The target is an alphaproteobacterial protein containing a limonene-1,2-epoxide hydrolase domain, and the sequence used may cover only one domain. The binder was a nanobody, numbered here sequentially along its chain, as is the target.

Target sequence: MSVEAEAKIREFLSVFHTGSLDTKQLSSYFSESATYLHRARHAEPLRGRSAIIEELEQQFTRYSDCACQIHAIASTDRQVFTERTDEVVMRRDGKRVSVLLCGIFDLDMEYRITNWREYWDMDDVLKQTSDVGA

Starting nanobody: QVQLVESGGRLVQTGGSLRLSCAASGDTFGTNIMGWFRQAPGKEREFVAAIELEEQITYYADSVAGRFTISRDNAKNTVALQMNSLKPEDTAIYYCAAMGLPTPFTLEVYWGQGTQVTVSS

In silico complex, binder last:
């Protein structure tokens, strides 16, 4: 259990609670060679801090107002486990999408993220897809 | 651009069966899920069924589970929806969808033009 590691991840997640992404601030949370799995079972990991920031920028072209609600948080010495509901507003139609997920973060000795993996339910997402224009 | 063409919608009686088909063409890069949504008059479009193209994992709305089966035809860009034990509540325009899902929030959906299914009592 690491209170400091948990505090770092709470801080990281709070960066997303704005209408625009502060990519300079976000960049400071990752090691240079960090990896990120958006969908742990199916996706190839993104490799490198720059690739992760580019991906997050692309994501924010599609949604805004991300709110990460932590329901449970736990840690080992170098891992943080979060159960969250993440809620966003989709730019294409203004609707709110709310997804229950588990996010796992591996940290280095300086508390930078070295690996970020997310687990979420495809059925949940499919059932929230509604009629939107092209 | 993915282009989707549905076929097979028609009038059937309650308890009947119907098979819908969807052919995808054009640029399918990044598309890894295909499926069916439906829209009844005065309602929002709702999810019906989907299949992950490589893993062939299937998903169904609760209202159709056990009655509908989504499958991938031997041609990799074609999916089918077998609809059994049809009810009047299944009356809707059925839309084929092709989807890319890198994250739960970056869903890109390409829609077909729709095919009408009408279930008479």
């Amino acid at each position: 259990m690491s209170v400091e590691a948990e505090a770092k991840i709470r801080e990281f997640l709070s960066v997303f609670h704005t209408g625009s992404l502060d990519t300079k601030q976000l960049s400071s949370y990752f090691s240079e060679s960090a990896t990120y799995l958006h969908r742990a079972r199916h996706a190839e990991p993104l490799r490198g801090r720059s690739a992760i920031i580019e991906e997050l920028e692309q994501q924010f072209t599609r949604y805004s107002d991300c709110a990460c609600q932590i329901h449970a948080i736990a840690s080992t010495d170098r891992q943080v486990f979060t159960e969250r509901t993440d809620e966003v507003v989709m730019r294409r139609d203004g609707k709110r999408v709310s997804v229950l997920l588990c996010g796992i973060f591996d940290l280095d000795m300086e508390y930078r993220i070295t690996n970020w993996r997310e687990y979420w339910d495809m059925d949940d997402v499919l059932k929230q897809t509604s009629d939107v224009g092209a | 651009q993915v282009q989707l063409v549905e076929s097979g919608g028609r009038l059937v009686q309650t308890g009947g069966s119907l098979r819908l088909s969807c052919a995808a063409s054009g640029d399918t890069f990044g598309t890894n899920i295909m499926g069916w949504f439906r829209q009844a008059p005065g309602k929002e479009r709702e999810f019906v069924a989907a299949i992950e193209l490589e893993e062939q994992i299937t998903y169904y709305a609760d209202s159709v589970a056990g009655r509908f089966t989504i499958s991938r035809d031997n041609a990799k860009n074609t999916v089918a929806l077998q609809m059994n034990s049809l009810k009047p509540e299944d009356t809707a325009i059925y839309y084929c969808a092709a989807m890319g899902l890198p994250t739960p929030f970056t869903l890109e959906v390409y829609w077909g033009q729709g095919t009408q299914v009408t279930v008479s009592s």

The site spanned helices, strands and loops of the target. The nanobody's CDR3 lay against a largely hydrophobic patch including target Y63, V88, V97, V99 and W120, with target H38, Q59 and R62 alongside. CDR2 and the framework met the target's helical stretch around M122 and L126.

None of these nanobodies was made or assayed, so every structure and binding effect is a prediction. Each mutant was built on, and compared with, the best design so far, called the template. Changes always refer to the nanobody.

## Mutant 1

L107Q with E108Q, both in CDR3, was predicted to be neutral, and the template stayed. Q107 still touched target T129 and added a hydrogen bond to it, while Q108 gave up the salt bridge to target R62. The gain and loss may have cancelled, or neither mattered much.

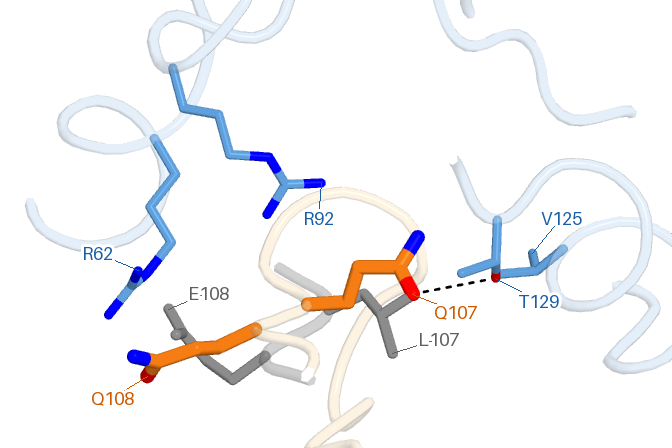
L107Q and E108Q with target R62, R92, V125 and T129, showing old side chains in gray, new ones in orange and target residues in blue. Here and below, any dashes link polar atoms that lie close in one sampled model; only those that persist from model to model count as bonds in the text.

## Mutant 2

With I33V in CDR1 and P102R and E108D in CDR3, the nanobody was predicted to bind better, and this became the template. Proline 102 had only grazed the target, whereas arginine lay against target H38 and reached target E55 to form a salt bridge. D108 preserved the pairing with target R62, and V33 drew back from target M122. The new charge pair is a plausible explanation, but no change was tried alone.

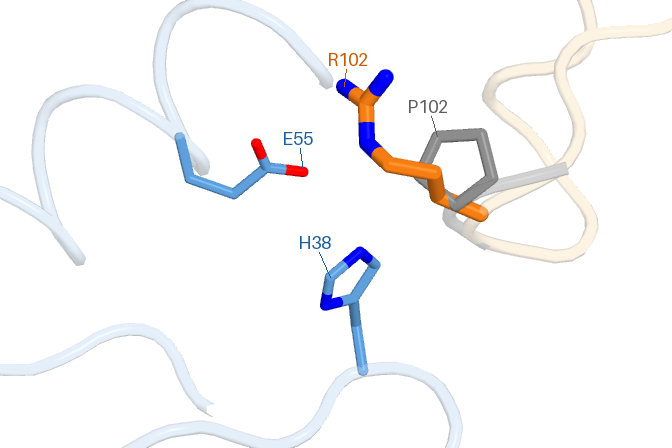
P102R with target H38 and E55.

## Mutant 3

T106Y in CDR3 was predicted to be beneficial and was carried forward. Threonine had touched target Q59 and R62; tyrosine kept both and extended to target E55 and Q58. A broad ring probably suited this polar helix because it could cover the hydrocarbon stems of its long side chains.

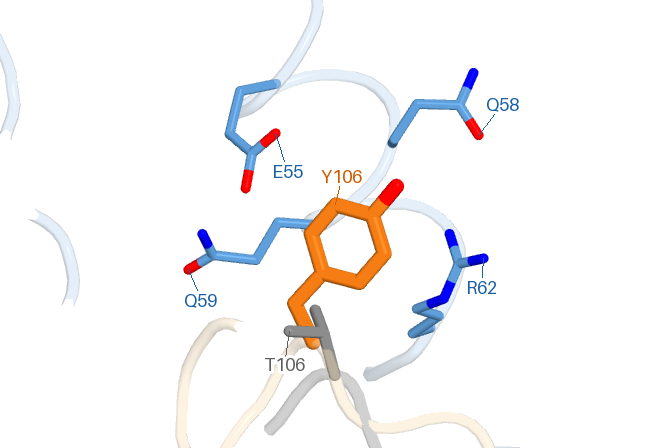
T106Y with target E55, Q58, Q59 and R62.

## Mutant 4

F105H in CDR3 was predicted to be strongly deleterious. Phenylalanine had nestled among target Y63, D86, V88, V97 and V99. Histidine hydrogen-bonded to target D86 but lost target V97 and V99. The polar bond apparently could not repay the loss of hydrophobic packing in this pocket.

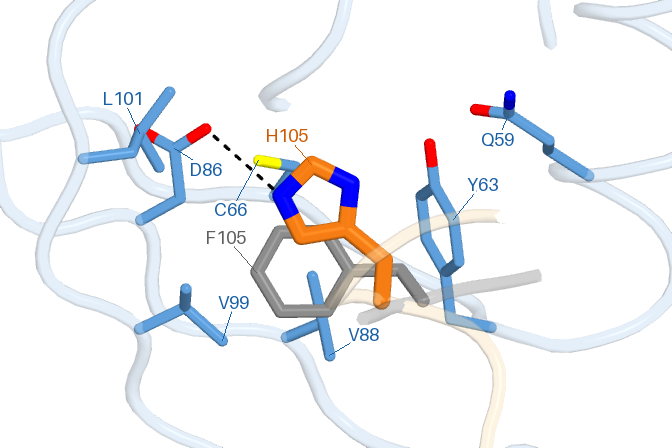
F105H with target Y63, D86, V88 and V99.

## Mutant 5

The CDR3 pair T103G and Y106D was predicted to bind more weakly. Glycine kept little of threonine's contact with target H38. Aspartate formed a salt bridge with target R62, but surrendered the ring's wider coverage and put a negative charge near target E55. Either change could have been responsible.

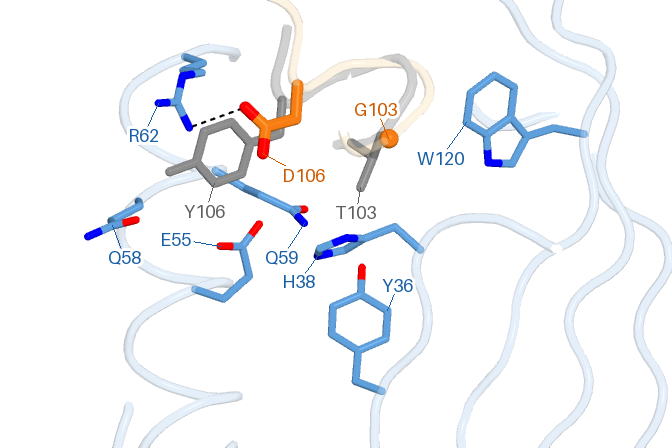
T103G and Y106D with target H38, E55, Q58, Q59 and R62.

## Mutant 6

T103L alone was predicted to be harmful. Leucine kept the contact with target H38 and added target Q59, yet nanobody R102 lost a backbone hydrogen bond to target H38, and nanobody L101 left target W120. The larger side chain may have unsettled its neighbors in the loop.

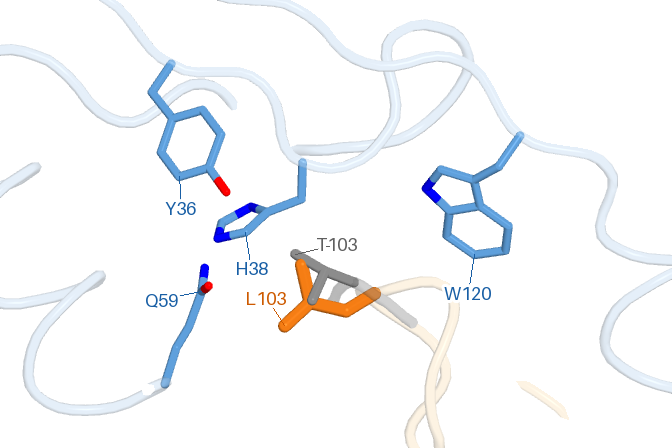
T103L with target H38, Q59 and W120.

## Mutant 7

Combining Y59D in CDR2 with F105Y and L107I in CDR3 made the modelled interaction much weaker. D59 largely lost tyrosine's packing against target M122 and L126. Y105 hydrogen-bonded to target D86 but no longer touched target V97. Position 107, which in this template contacted target R92, moved to target V125 and L126. The whole nanobody also shifted, making blame hard to assign.

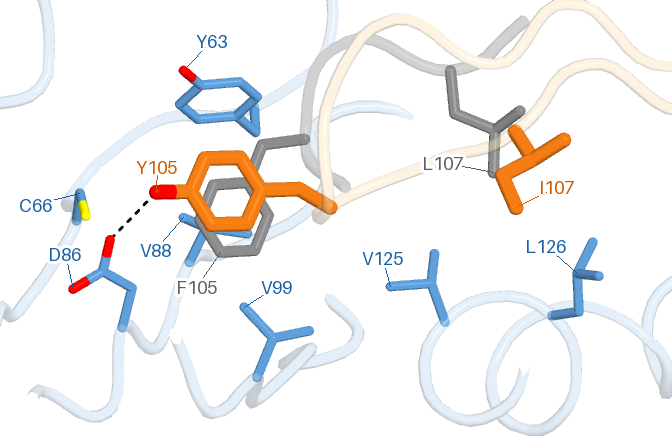
F105Y and L107I with target Y63, D86, V88, V99, V125 and L126.

## Mutant 8

E55V in CDR2, together with P104W and F105L in CDR3, was predicted to bind far worse. V55 gained a contact with target H42. Tryptophan kept proline's partners and spread onto target D86, V88 and V97, while L105 retained only target Y63 and V88 from the pocket and touched target Q59. Bulk at 104 did not appear to substitute for phenylalanine at 105.

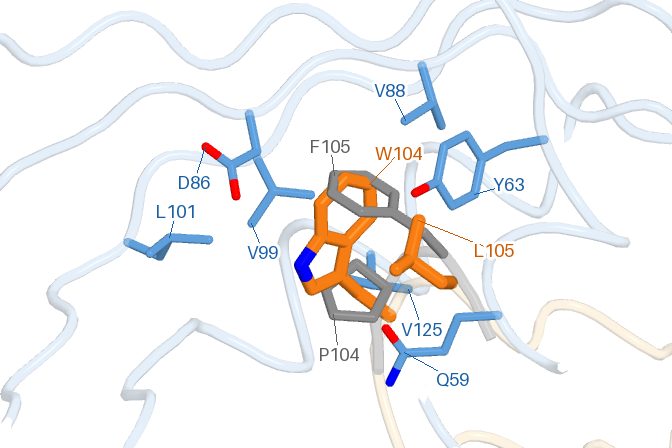
P104W and F105L with target Y63, D86, V88, V99 and V125.

## Mutant 9

The modelled interaction became much weaker with L101F, F105N and L107P, all in CDR3. F101 extended its packing from target W120 and M122 to V125 and L126. However, the small, polar N105 touched only target V88, and P107 lost the backbone hydrogen bond to target R92. An underfilled pocket was a likely contributor.

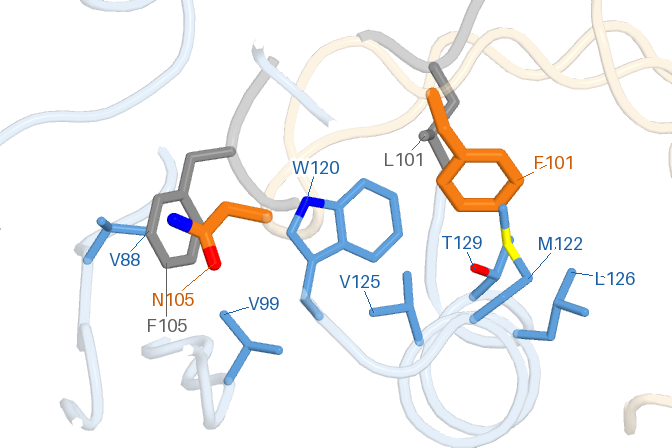
L101F and F105N with target V88, W120, M122, V125 and L126.

## Mutant 10

L107K was predicted to bind worse. Lysine hydrogen-bonded to target T129 but gave up leucine's packing and backbone hydrogen bond with target R92. Since glutamine had been tolerated here in an earlier pair, the positive charge, disfavored near an arginine, may have mattered more than polarity itself.

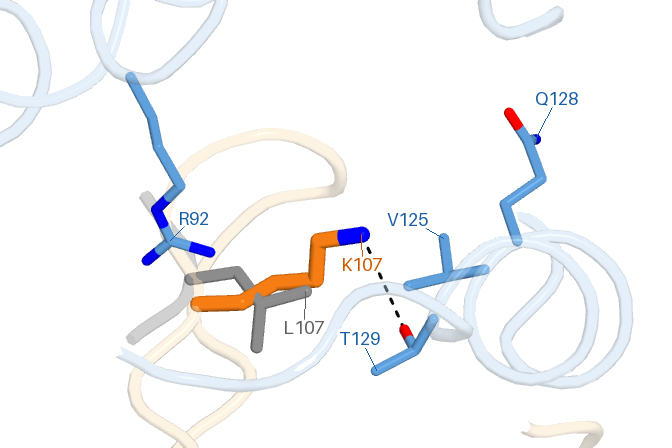
L107K with target R92, V125 and T129.

## Mutant 11

N32D in CDR1, with P104R and F105Y in CDR3, was predicted to be very harmful. Position 32 made no lasting contact before or after. R104 formed salt bridges with target D86 and E118, but approached target R84 and abandoned proline's contacts with target V99 and V125. Y105 again bonded to target D86 and lost target V97. Charge pairs in so enclosed a space may not have covered the cost of shedding water.

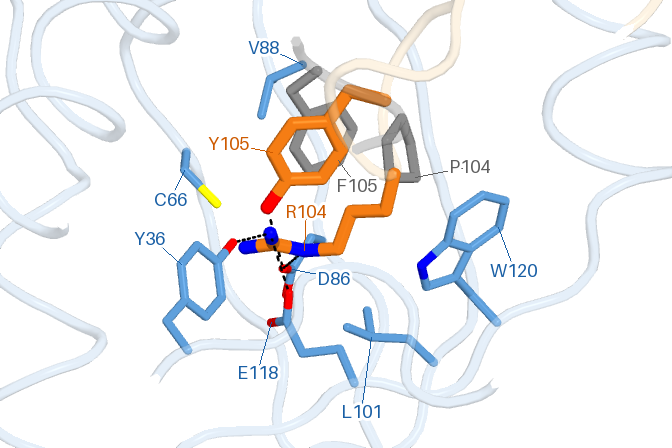
P104R and F105Y with target Y36, D86, V88, E118 and W120.

## Mutant 12

The mutant carrying N32S, Y106G and D108L was predicted to bind much more weakly. Position 32 remained away from the target. Glycine removed the ring from the target's E55–R62 helix, and leucine removed the salt bridge to target R62 without finding another partner. Together they left that helix largely uncovered, which probably explains the decline.

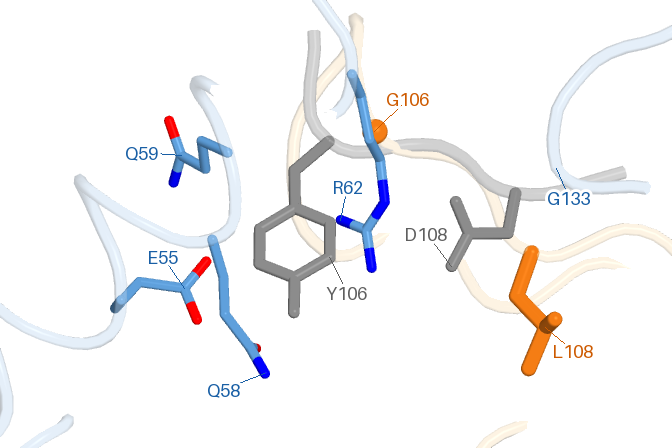
Y106G and D108L with target E55, Q58, Q59 and R62.

## Mutant 13

T103V with L107Y was predicted to be deleterious. Valine, like leucine before it, touched target H38 and Q59, while Y107 exchanged target R92 for V125. Nanobody L101 and P104 lost their contacts with target W120 and V125, respectively, suggesting a less snug loop, though the two changes could not be separated.

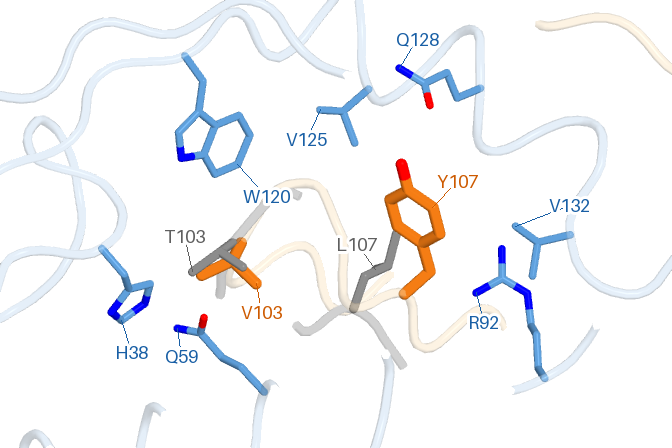
T103V and L107Y with target H38, Q59, R92 and V125.

## Mutant 14

R102K, F105Y and Y106N together were predicted to bind far worse. Despite its positive charge, lysine did not reproduce arginine's salt bridge to target E55 or its hold on target H38. Y105 once more traded target V97 for a hydrogen bond to target D86. N106 hydrogen-bonded to target R62 but lost the rest of the helix. All three losses may have contributed.

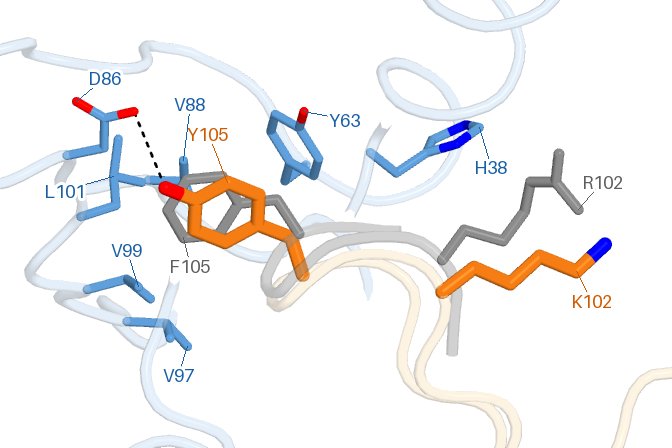
R102K and F105Y with target H38, Y63, D86, V88, V97 and V99.

## Mutant 15

T103A weakened the modelled interaction. Alanine still touched target H38, but nanobody P104 lost target V125 and nanobody L107 lost its backbone hydrogen bond to target R92. With both a smaller and a larger residue faring worse alone, threonine may have helped shape the loop; its direct contacts did not explain the preference.

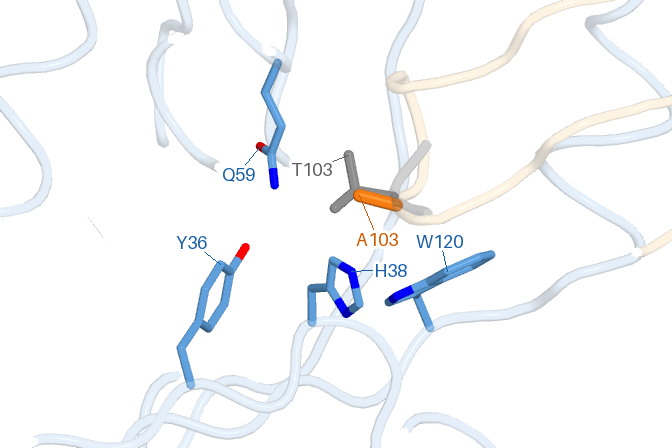
T103A with target Y36, H38, Q59 and W120.

## Mutant 16

T103S, F105G and D108P were jointly predicted to be highly deleterious. Serine maintained the contact with target H38, but glycine vacated the phenylalanine pocket, and proline swapped the salt bridge with target R62 for a contact with target T129. The result was consistent with the pocket needing a large occupant.

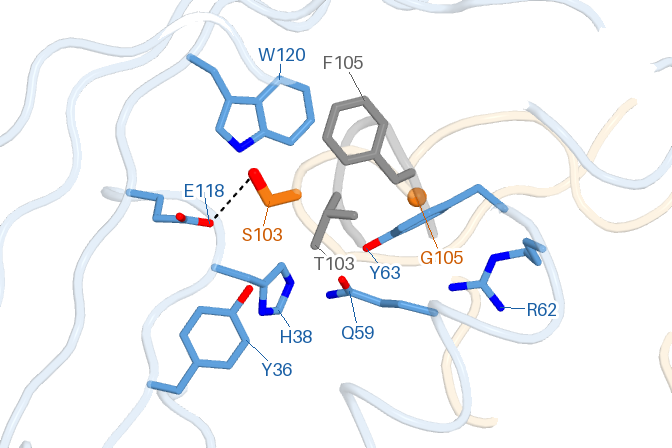
T103S and F105G with target H38, R62 and Y63.

## Mutant 17

Y59R in CDR2 with L101I in CDR3 was predicted to bind more tightly and became the template. Arginine preserved tyrosine's packing on target M122 and L126 and added a salt bridge to target D123, despite lying near target R39. Isoleucine kept target W120 and M122 and gained V125. Nanobody R45 also formed hydrogen bonds with target S130. Both changes seemed to complement this helical stretch, but neither was isolated.

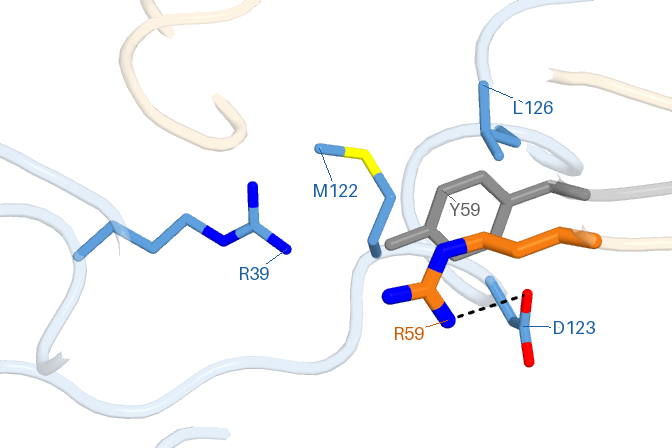
Y59R with target R39, M122, D123 and L126.

## Mutant 18

F105L with Y106H was predicted to bind worse, so the template was retained. Leucine touched target Y63 and V88 but fell short of target D86, V97 and V99. Histidine hydrogen-bonded to target E55 and R62 while losing target Q59. These polar gains apparently did not offset the reduced packing.

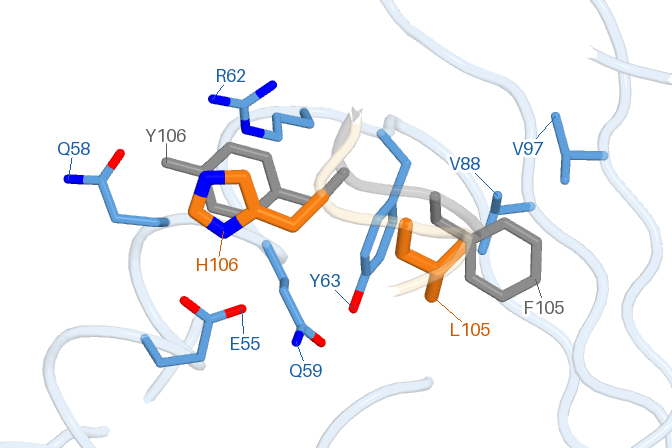
F105L and Y106H with target E55, Q58, Q59, R62, Y63, V88 and V97.

## The resulting design

Mutant 17 was the best overall, carrying I33V, Y59R, L101I, P102R, T106Y and E108D. It was predicted to bind far better than the starting nanobody, with a confidently modelled interface.

Final nanobody: QVQLVESGGRLVQTGGSLRLSCAASGDTFGTNVMGWFRQAPGKEREFVAAIELEEQITRYADSVAGRFTISRDNAKNTVALQMNSLKPEDTAIYYCAAMGIRTPFYLDVYWGQGTQVTVSS

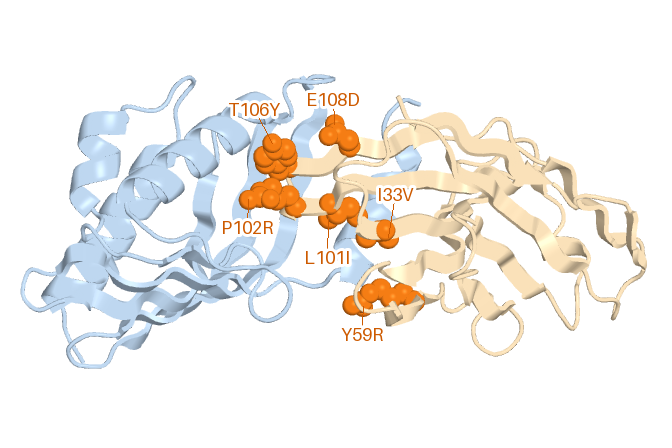
The final complex, with the target in pale blue, the nanobody in pale orange and side chains that differ from the start as orange spheres.

## What the target wants

The predictions favored a CDR3 anchored by phenylalanine at 105, in the pocket lined by target Y63, D86, V88, V97 and V99. Every mutant replacing it fared worse, even those that hydrogen-bonded to target D86, although only histidine was tried alone. Beside it, they favored threonine at 103 and a broad aromatic residue at 106, with tyrosine covering target Q58, Q59 and R62. Proline at 104 was best left in place, though it was only ever replaced along with F105.

Around this core, the favored design paired nanobody R102 with target E55, nanobody R59 with target D123, and nanobody D108 with target R62. The arginines arrived with other changes, and the acid at 108 was once lost without a net penalty, so these preferences are less certain. Hydrophobic nanobody residues F47, A50, M99 and I101 covered the target's M122–L126 stretch.

The predictions argued against shrinking 105 or making it polar, replacing T103, putting a small residue at 106 and placing lysine at 107. New polar bonds were favored mainly when they came with the existing hydrophobic packing intact.